The target is a DNA-binding transcriptional regulator of the XRE helix-turn-helix family, from Nitrobacteraceae: MAKPDLKVKFGMRIRGLREALGMTQDELAEKIGRGVDTVSNIERGVYGTPIDVAGRIAAALKVNLSELFSFDDEAQPAAGREHRRIVQSLTAILNGLDMKSLLAIKEVIEASVKLAGRRSGRSHR

The starting design was an 88-residue minibinder: SEEEREKIELLKDALEVLRAIRKAMRILREKEEEAEEEGEEEEEEEEEEVESIKKLLKLLEEFLEEVEAFLEENYSPEEIAAVKMEEQ

Structure prediction before any mutation:
Amino acid sequence: MAKPDLKVKFGMRIRGLREALGMTQDELAEKIGRGVDTVSNIERGVYGTPIDVAGRIAAALKVNLSELFSFDDEAQPAAGREHRRIVQSLTAILNGLDMKSLLAIKEVIEASVKLAGRRSGRSHR
Amino acid sequence: SEEEREKIELLKDALEVLRAIRKAMRILREKEEEAEEEGEEEEEEEEEEVESIKKLLKLLEEFLEEVEAFLEENYSPEEIAAVKMEEQ
Repeated sequence: MAKPDLKVKFGMRIRGLREALGMTQDELAEKIGRGVDTVSNIERGVYGTPIDVAGRIAAALKVNLSELFSFDDEAQPAAGREHRRIVQSLTAILNGLDMKSLLAIKEVIEASVKLAGRRSGRSHR
Repeated sequence: SEEEREKIELLKDALEVLRAIRKAMRILREKEEEAEEEGEEEEEEEEEEVESIKKLLKLLEEFLEEVEAFLEENYSPEEIAAVKMEEQ
């Protein structure tokens, strides 16, 4: 099964964000300094979008540039989605820690990885 | 022998994990205590962060117990004490 082209996914994301704001293609084109045909072609996935243009699109849509690329979460296999959920949960906890706490957790992780590597390097259990 | 040396290095690595866990728990408990003193004027987000710290402390306590059990099962108190003295 062929995966959708990255340009198509990107374009669909832009269209969705633009429509959520009630913004027309003409309005987006004006905000980014391009013609409406260019916006239309970007949304249909016809062109690769230069990074500076993507930055202007993100600004016009009032989102971070990274948000334009948030389109693959639901396409992942169930096992990959569970891994991502766990990572996201840990990240949320870690983001709430001050630097002192975060460094302490980093030390636990590093020591634990070292211990785990030694144990798996021998068949002694 | 090589097996004895490998067993001692494993002991050292496990003791390092214990020290790191105990340090992390001390730091997180201090933060939990600070947040609870301010809890009479609490915000919803601060309550959620304290709950996350409590979950992390519980996980660390369980991990600590697991590593301690591993050490007691595989090493004598004399072996553990000898390595601790060498590192101090």

The site lay near the target's C-terminus, a mostly helical stretch that began with hydrophobic residues such as I93, L97, I105 and V108 and ended with the basic K114, R118 and R119. The binder's first helix ran along it, offering acidic side chains to the basic end and small or aliphatic ones to the middle. Its second helix added L56, F63 and F70.

All structures here were computer models, and every effect on binding was predicted from them rather than measured. Each step modified the parent sequence, meaning the best design up to that point.

## Step 1: Position 63

The first substitution was F to N at position 63, in the second helix, where the aromatic ring had rested against the target's S112. The result was a predicted gain, and the variant became the parent sequence.

N63 kept no steady contact with the target, but the binder's L60 now met target V108. A bulky ring may have suited the small, polar serine poorly, and removing it may have let the helix settle closer.

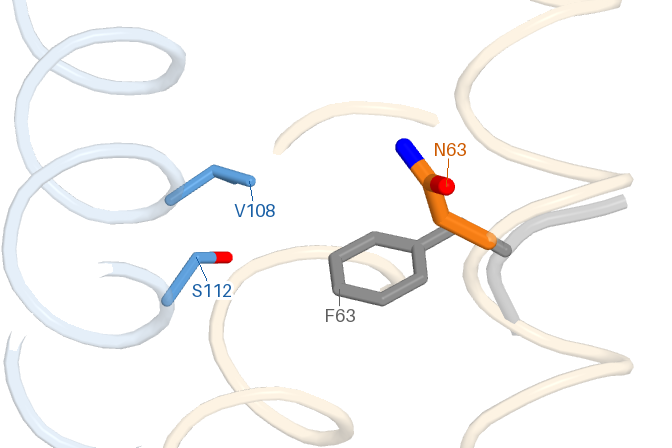
F to N at position 63 near target V108 and S112, with the old side chain in gray, the new one in orange and target residues in blue. Throughout, dashed lines are the polar contacts of just the one model drawn; the discussion ignores those that don't recur across predictions.

## Step 2: Positions 10 and 55

L to I at position 10 was paired with K to A at position 55. L10 had lain against the target's R118 and R119, while K55 had no lasting contact. Predicted binding was essentially unchanged, and the parent sequence stayed.

I10 reached the same arginines, suggesting that either isomer could cover their long carbon chains. A55 remained out of contact.

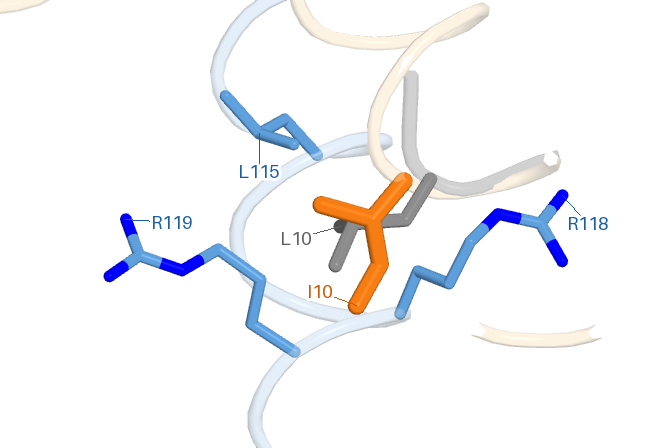
L to I at position 10, with target L115, R118 and R119.

## Step 3: Positions 49 and 56

The second helix received E to D at position 49 and L to F at position 56. E49 had only grazed target G96, whereas L56 had nestled among I93, L97 and I105. The pair was predicted to destabilize the complex and was dropped.

D49 still grazed G96, and F56 kept I93 and I105 but lost L97. A rigid ring may fit this hydrophobic patch poorly, though the substitution at 49 could also have contributed.

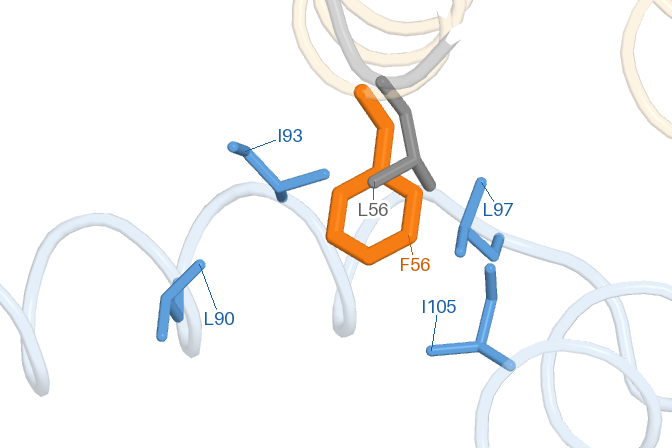
L to F at position 56, among target L90, I93, L97 and I105.

## Step 4: Positions 9 and 31

Next came E to L at position 9 and K to R at position 31, both in the first helix. E9 had leaned on target R118, and K31 had formed a salt bridge with D98. Together they brought a predicted gain and were carried forward.

L9 stayed against R118, and R31 touched D98 without the salt bridge. Elsewhere, binder E6 gained a salt bridge to R118 and S52 met I93, while A20 lost E107 and E49 approached the like-charged D98. With such mixed shifts, the benefit could not be assigned to either substitution.

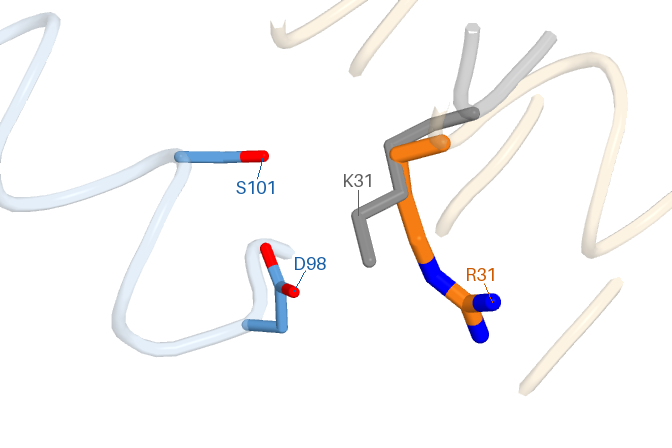
K to R at position 31, beside target D98 and S101.

## Step 5: Positions 56 and 63

This step combined L to M at position 56 with N to H at position 63. L56 had contacted target I93, L97 and I105, and N63 had only brushed S112. The combination was predicted to stabilize the complex, so it became the parent sequence.

M56 retained the leucine's partners, and H63 hydrogen-bonded to S112. Binder S52 also reached G96, and L60 reached I105. Methionine's flexibility and histidine's polar ring may each have improved the fit, but neither was tested alone.

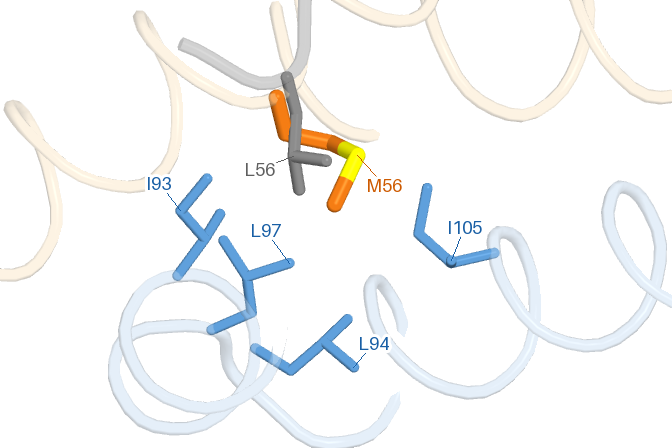
L to M at position 56, with target I93, L94, L97 and I105.

## Step 6: Position 55

K to A at position 55 was tried by itself. In the current parent sequence, K55 lay against target I93. There was no appreciable predicted gain or loss, and the lysine was kept.

A55 still touched I93, so the long chain and its charge appeared dispensable.

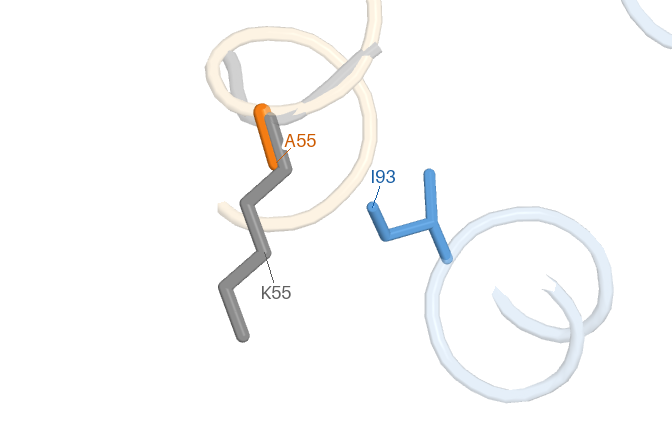
K to A at position 55 beside target I93, with the old binder laid onto the new pose.

## Step 7: Positions 9 and 10

L to E at position 9 restored the starting residue, alongside L to I at position 10. Both leucines had touched target R118, and L10 also R119. Predicted binding held level, and neither substitution was adopted.

E9 and I10 both met R118. I10 traded R119 for R122, which binder E6 also reached. The result suggested that leucine at 9 was not essential to the earlier predicted gain.

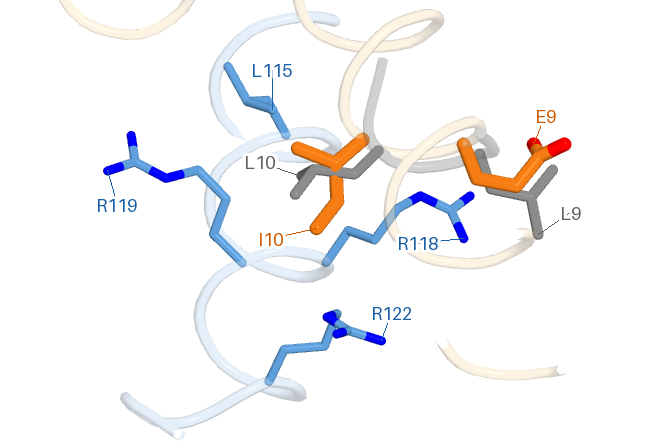
L to E at position 9 and L to I at position 10, with target L115, R118, R119 and R122.

## Step 8: Position 41

E to K at position 41 reversed a charge in the first helix, at a residue with no steady target contact. The predicted effect was negligible, leaving the parent sequence in place.

K41 made no contact either, and was probably too distant for its charge to matter.

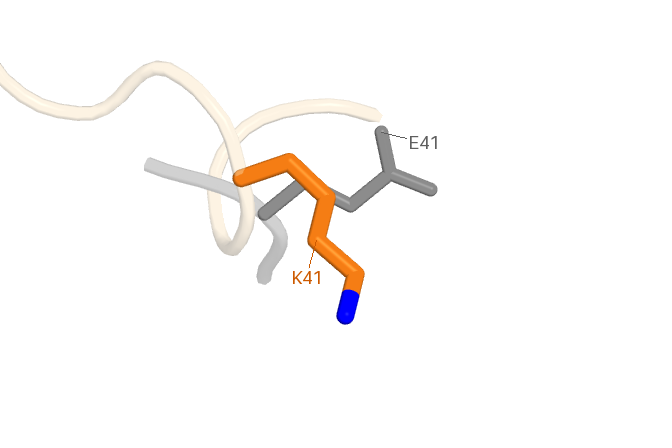
E to K at position 41, with the old binder laid onto the new pose and no target residue close enough to draw.

## Step 9: Positions 2 and 80

E to D at position 2 accompanied I to R at position 80, in the third helix. Neither original residue engaged the target. The variant was predicted to bind about as well as the parent sequence and was set aside.

The new residues also stayed clear. Binder E16 lost its salt bridge to K114, apparently at little cost.

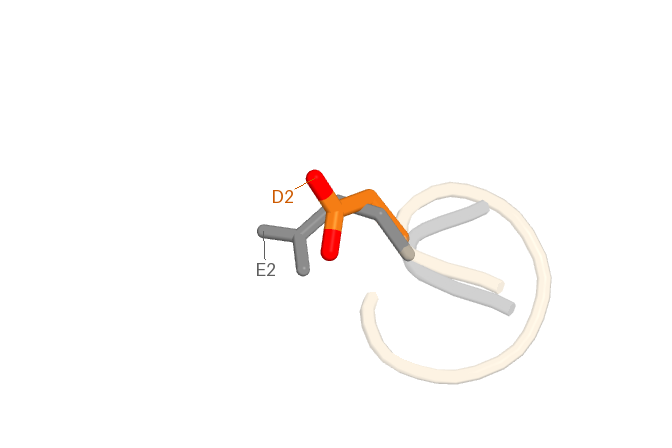
E to D at position 2, with no target residue within drawing range.

## Step 10: Positions 12 and 76

The substitutions were K to M at position 12, in the first helix, and S to T at position 76, in a loop. Both sites lacked steady target contacts. The prediction hardly moved, and the parent sequence stood.

Neither M12 nor T76 found a partner, so the added hydrophobic surface presumably went unused.

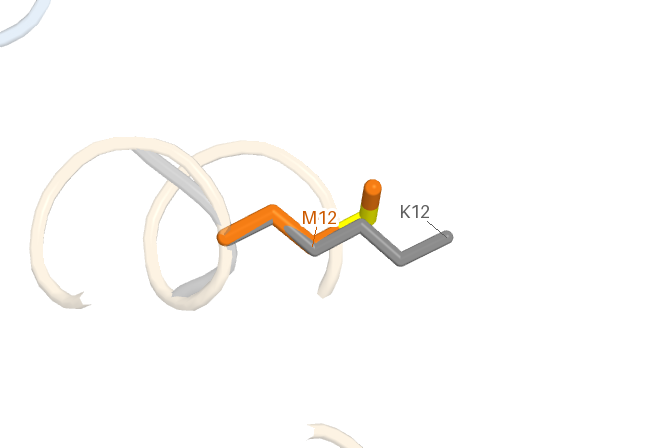
K to M at position 12, with no target residue near enough to show.

## Step 11: Positions 4 and 61

E to L at position 4 and E to S at position 61 removed glutamates that had not been holding the target. The pair was neutral for predicted binding and was not retained.

L4 and S61 were likewise outside the interface, suggesting that these charges mattered little to it.

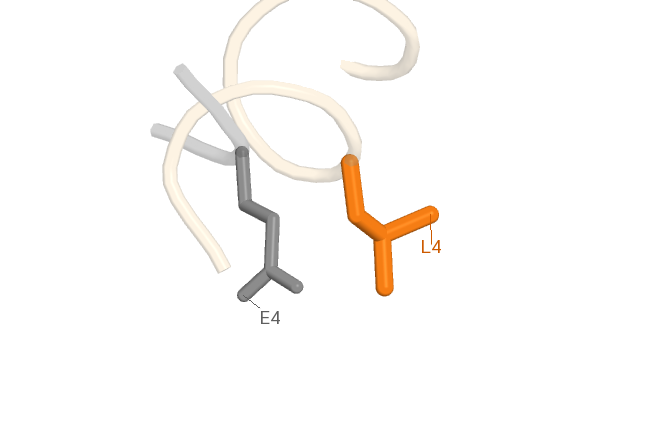
E to L at position 4, with no target residue close enough to draw.

## Step 12: Positions 12 and 46

K to M at position 12 returned, now with E to D at position 46 in the second helix. Neither K12 nor E46 had a regular partner on the target. Predicted stability stayed about the same, so the parent sequence continued.

M12 and D46 added no contacts, which likely explained the indifference.

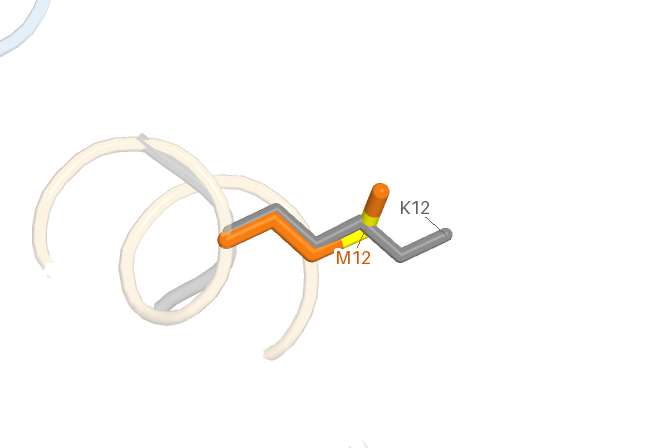
K to M at position 12, without any target residue in drawing range.

## Step 13: Position 31

R to A at position 31 trimmed away a side chain that had rested on target D98. No clear predicted gain or loss followed, and R31 remained.

A31 only skimmed D98 and S101. A positive charge opposite D98 looked attractive chemically, but seemed to contribute little here.

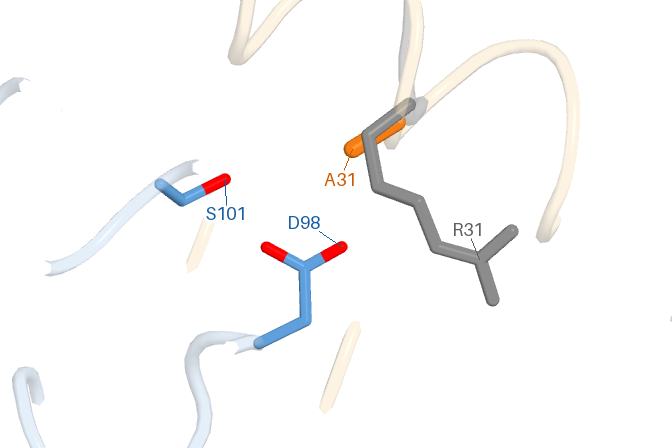
R to A at position 31, near target D98 and S101.

## Step 14: Position 52

S to A at position 52 removed the hydroxyl from a residue touching target I93 and G96. The complex was predicted to be about equally stable, and the serine stayed.

A52 preserved both contacts, implying that a small side chain was sufficient with or without the hydroxyl.

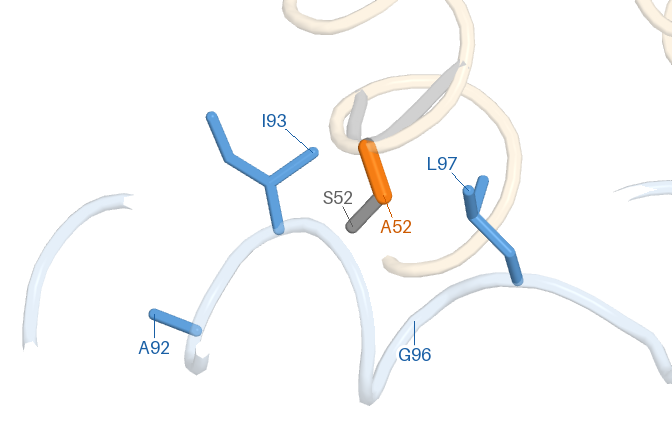
S to A at position 52, with target A92, I93, G96 and L97.

## Step 15: Positions 7 and 8

K to R at position 7 and I to V at position 8 altered neighbors in the first helix, neither in steady contact with the target. Predicted binding was much as before, and both were discarded.

R7 just reached target R122, probably too lightly to matter, while V8 stayed clear.

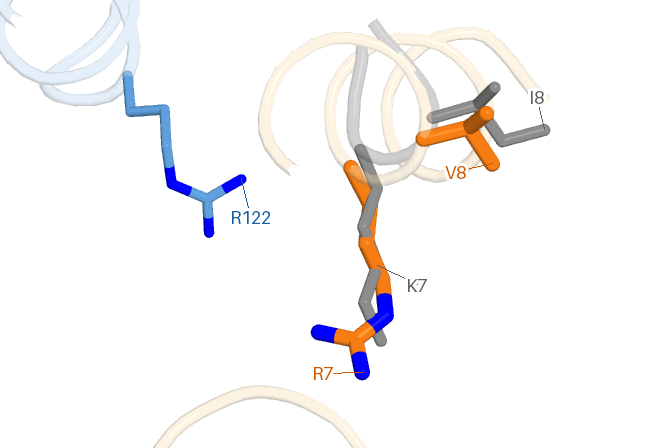
K to R at position 7 and I to V at position 8, with target R122.

## Step 16: Positions 9 and 28

L to Y at position 9 and L to F at position 28 placed aromatic rings in the first helix. L9 had touched target R118, and L28 had touched L97. The outcome was a predicted loss, and the parent sequence was kept.

Y9 still met R118, and F28 spread across L97, S101 and I105. Binder S52 gained a hydrogen bond to the backbone of I93, but M56 lost L97. F28 may have crowded the methionine, although a cost from Y9 could not be excluded.

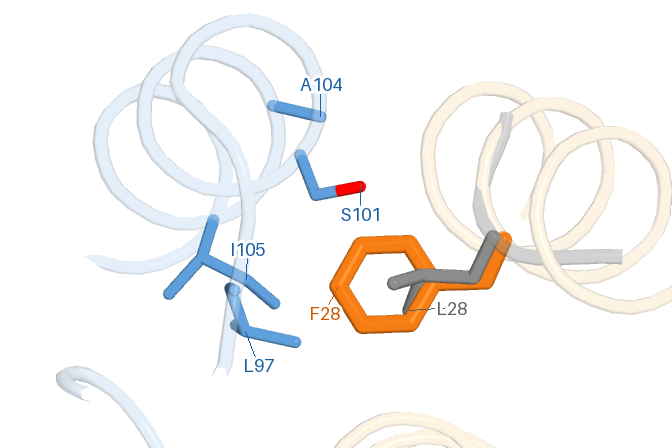
L to F at position 28, with target L97, S101, A104 and I105.

## Step 17: Positions 10 and 45

L to I at position 10 was combined with E to A at position 45. L10 had contacted target R118 and R119, while E45 sat outside the interface. This made little difference to predicted binding, and the variant went no further.

I10 kept only R118, which binder E6 now also lay against, and A45 remained uninvolved. The contact between position 10 and R119 seemed expendable.

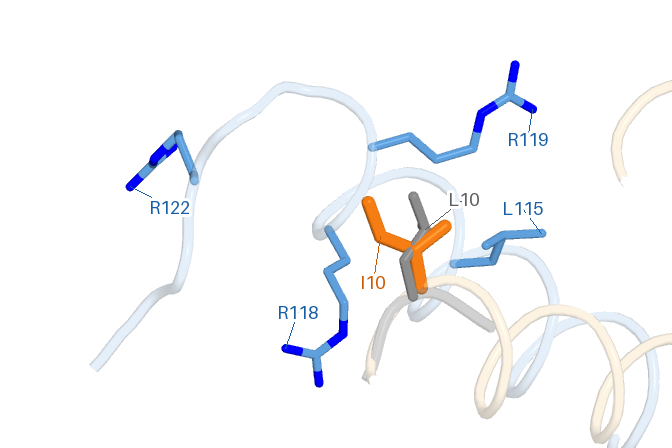
L to I at position 10, shown with target L115, R118, R119 and R122.

## Step 18: Positions 38 and 64

E to K at position 38 came with L to E at position 64. Neither original side chain made a lasting target contact. The predicted effect was neutral, and the parent sequence was unchanged.

K38 and E64 also stayed off the target, which probably accounted for the tolerance of their charges.

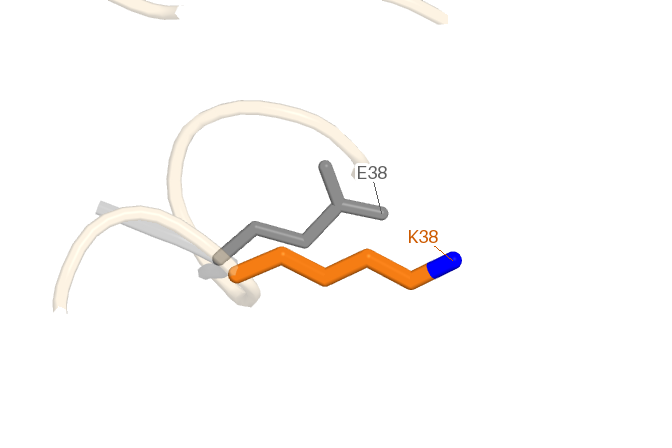
E to K at position 38, with no target residue near enough to draw.

## Step 19: Positions 13 and 56

D to W at position 13 was paired with M to V at position 56. D13 had lain against target K114, L115 and R118, forming salt bridges with the basic ones, and M56 had contacted I93, L97 and I105. A large predicted loss followed, and the pair was rejected.

W13 touched the same residues but could form no salt bridges, and the shorter V56 no longer reached I93. Binder L9 also lost R118, while S52 gained a hydrogen bond to the I93 backbone. Lost charge pairing, poorer hydrophobic filling or both could have been responsible.

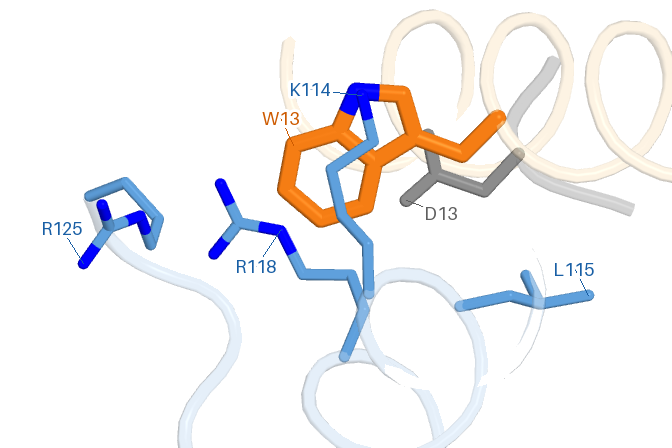
D to W at position 13, with target K114, L115, R118 and R125.

## The resulting design

The best design overall came from step 5: SEEEREKILLLKDALEVLRAIRKAMRILREREEEAEEEGEEEEEEEEEEVESIKKMLKLLEEHLEEVEAFLEENYSPEEIAAVKMEEQ

It differed from the start by E to L at position 9, K to R at 31, L to M at 56 and F to H at 63. It showed a large predicted gain over the starting design, and its interface was modelled with confidence.

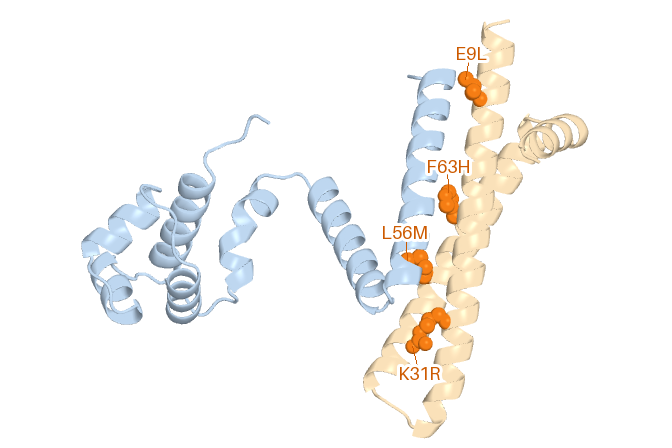
The whole final complex, with the target in pale blue, the binder in pale orange and side chains that differ from the start as orange spheres.

## What this target wants

At the basic end of the site, the predictions favored designs with acidic binder residues: D13 paired with target K114 and R118, supported by E6 and E16. Binder L10 and F70 lay against the arginines, and positions 9 and 10 tolerated some variation. Along the middle, A14, V17, A20, I21 and A24 supplied small or aliphatic side chains for target A104, V108, A111 and L115, while K23 paired with E107. Most of these were never varied, so their roles rest on modelled contacts alone.

At the hydrophobic end, the predictions favored a flexible aliphatic residue at binder position 56, with methionine spanning target I93, L97 and I105, flanked by L28, L60 and a small residue at 52. Opposite target S112, they favored a polar residue at 63 over phenylalanine.

The predictions argued against phenylalanine at 56, aromatic rings at 9 and 28 together, and tryptophan at 13 combined with valine at 56, though each warning came from paired substitutions. Long basic side chains at 31 and 55 appeared optional, and changes away from the interface offered no clear predicted gain.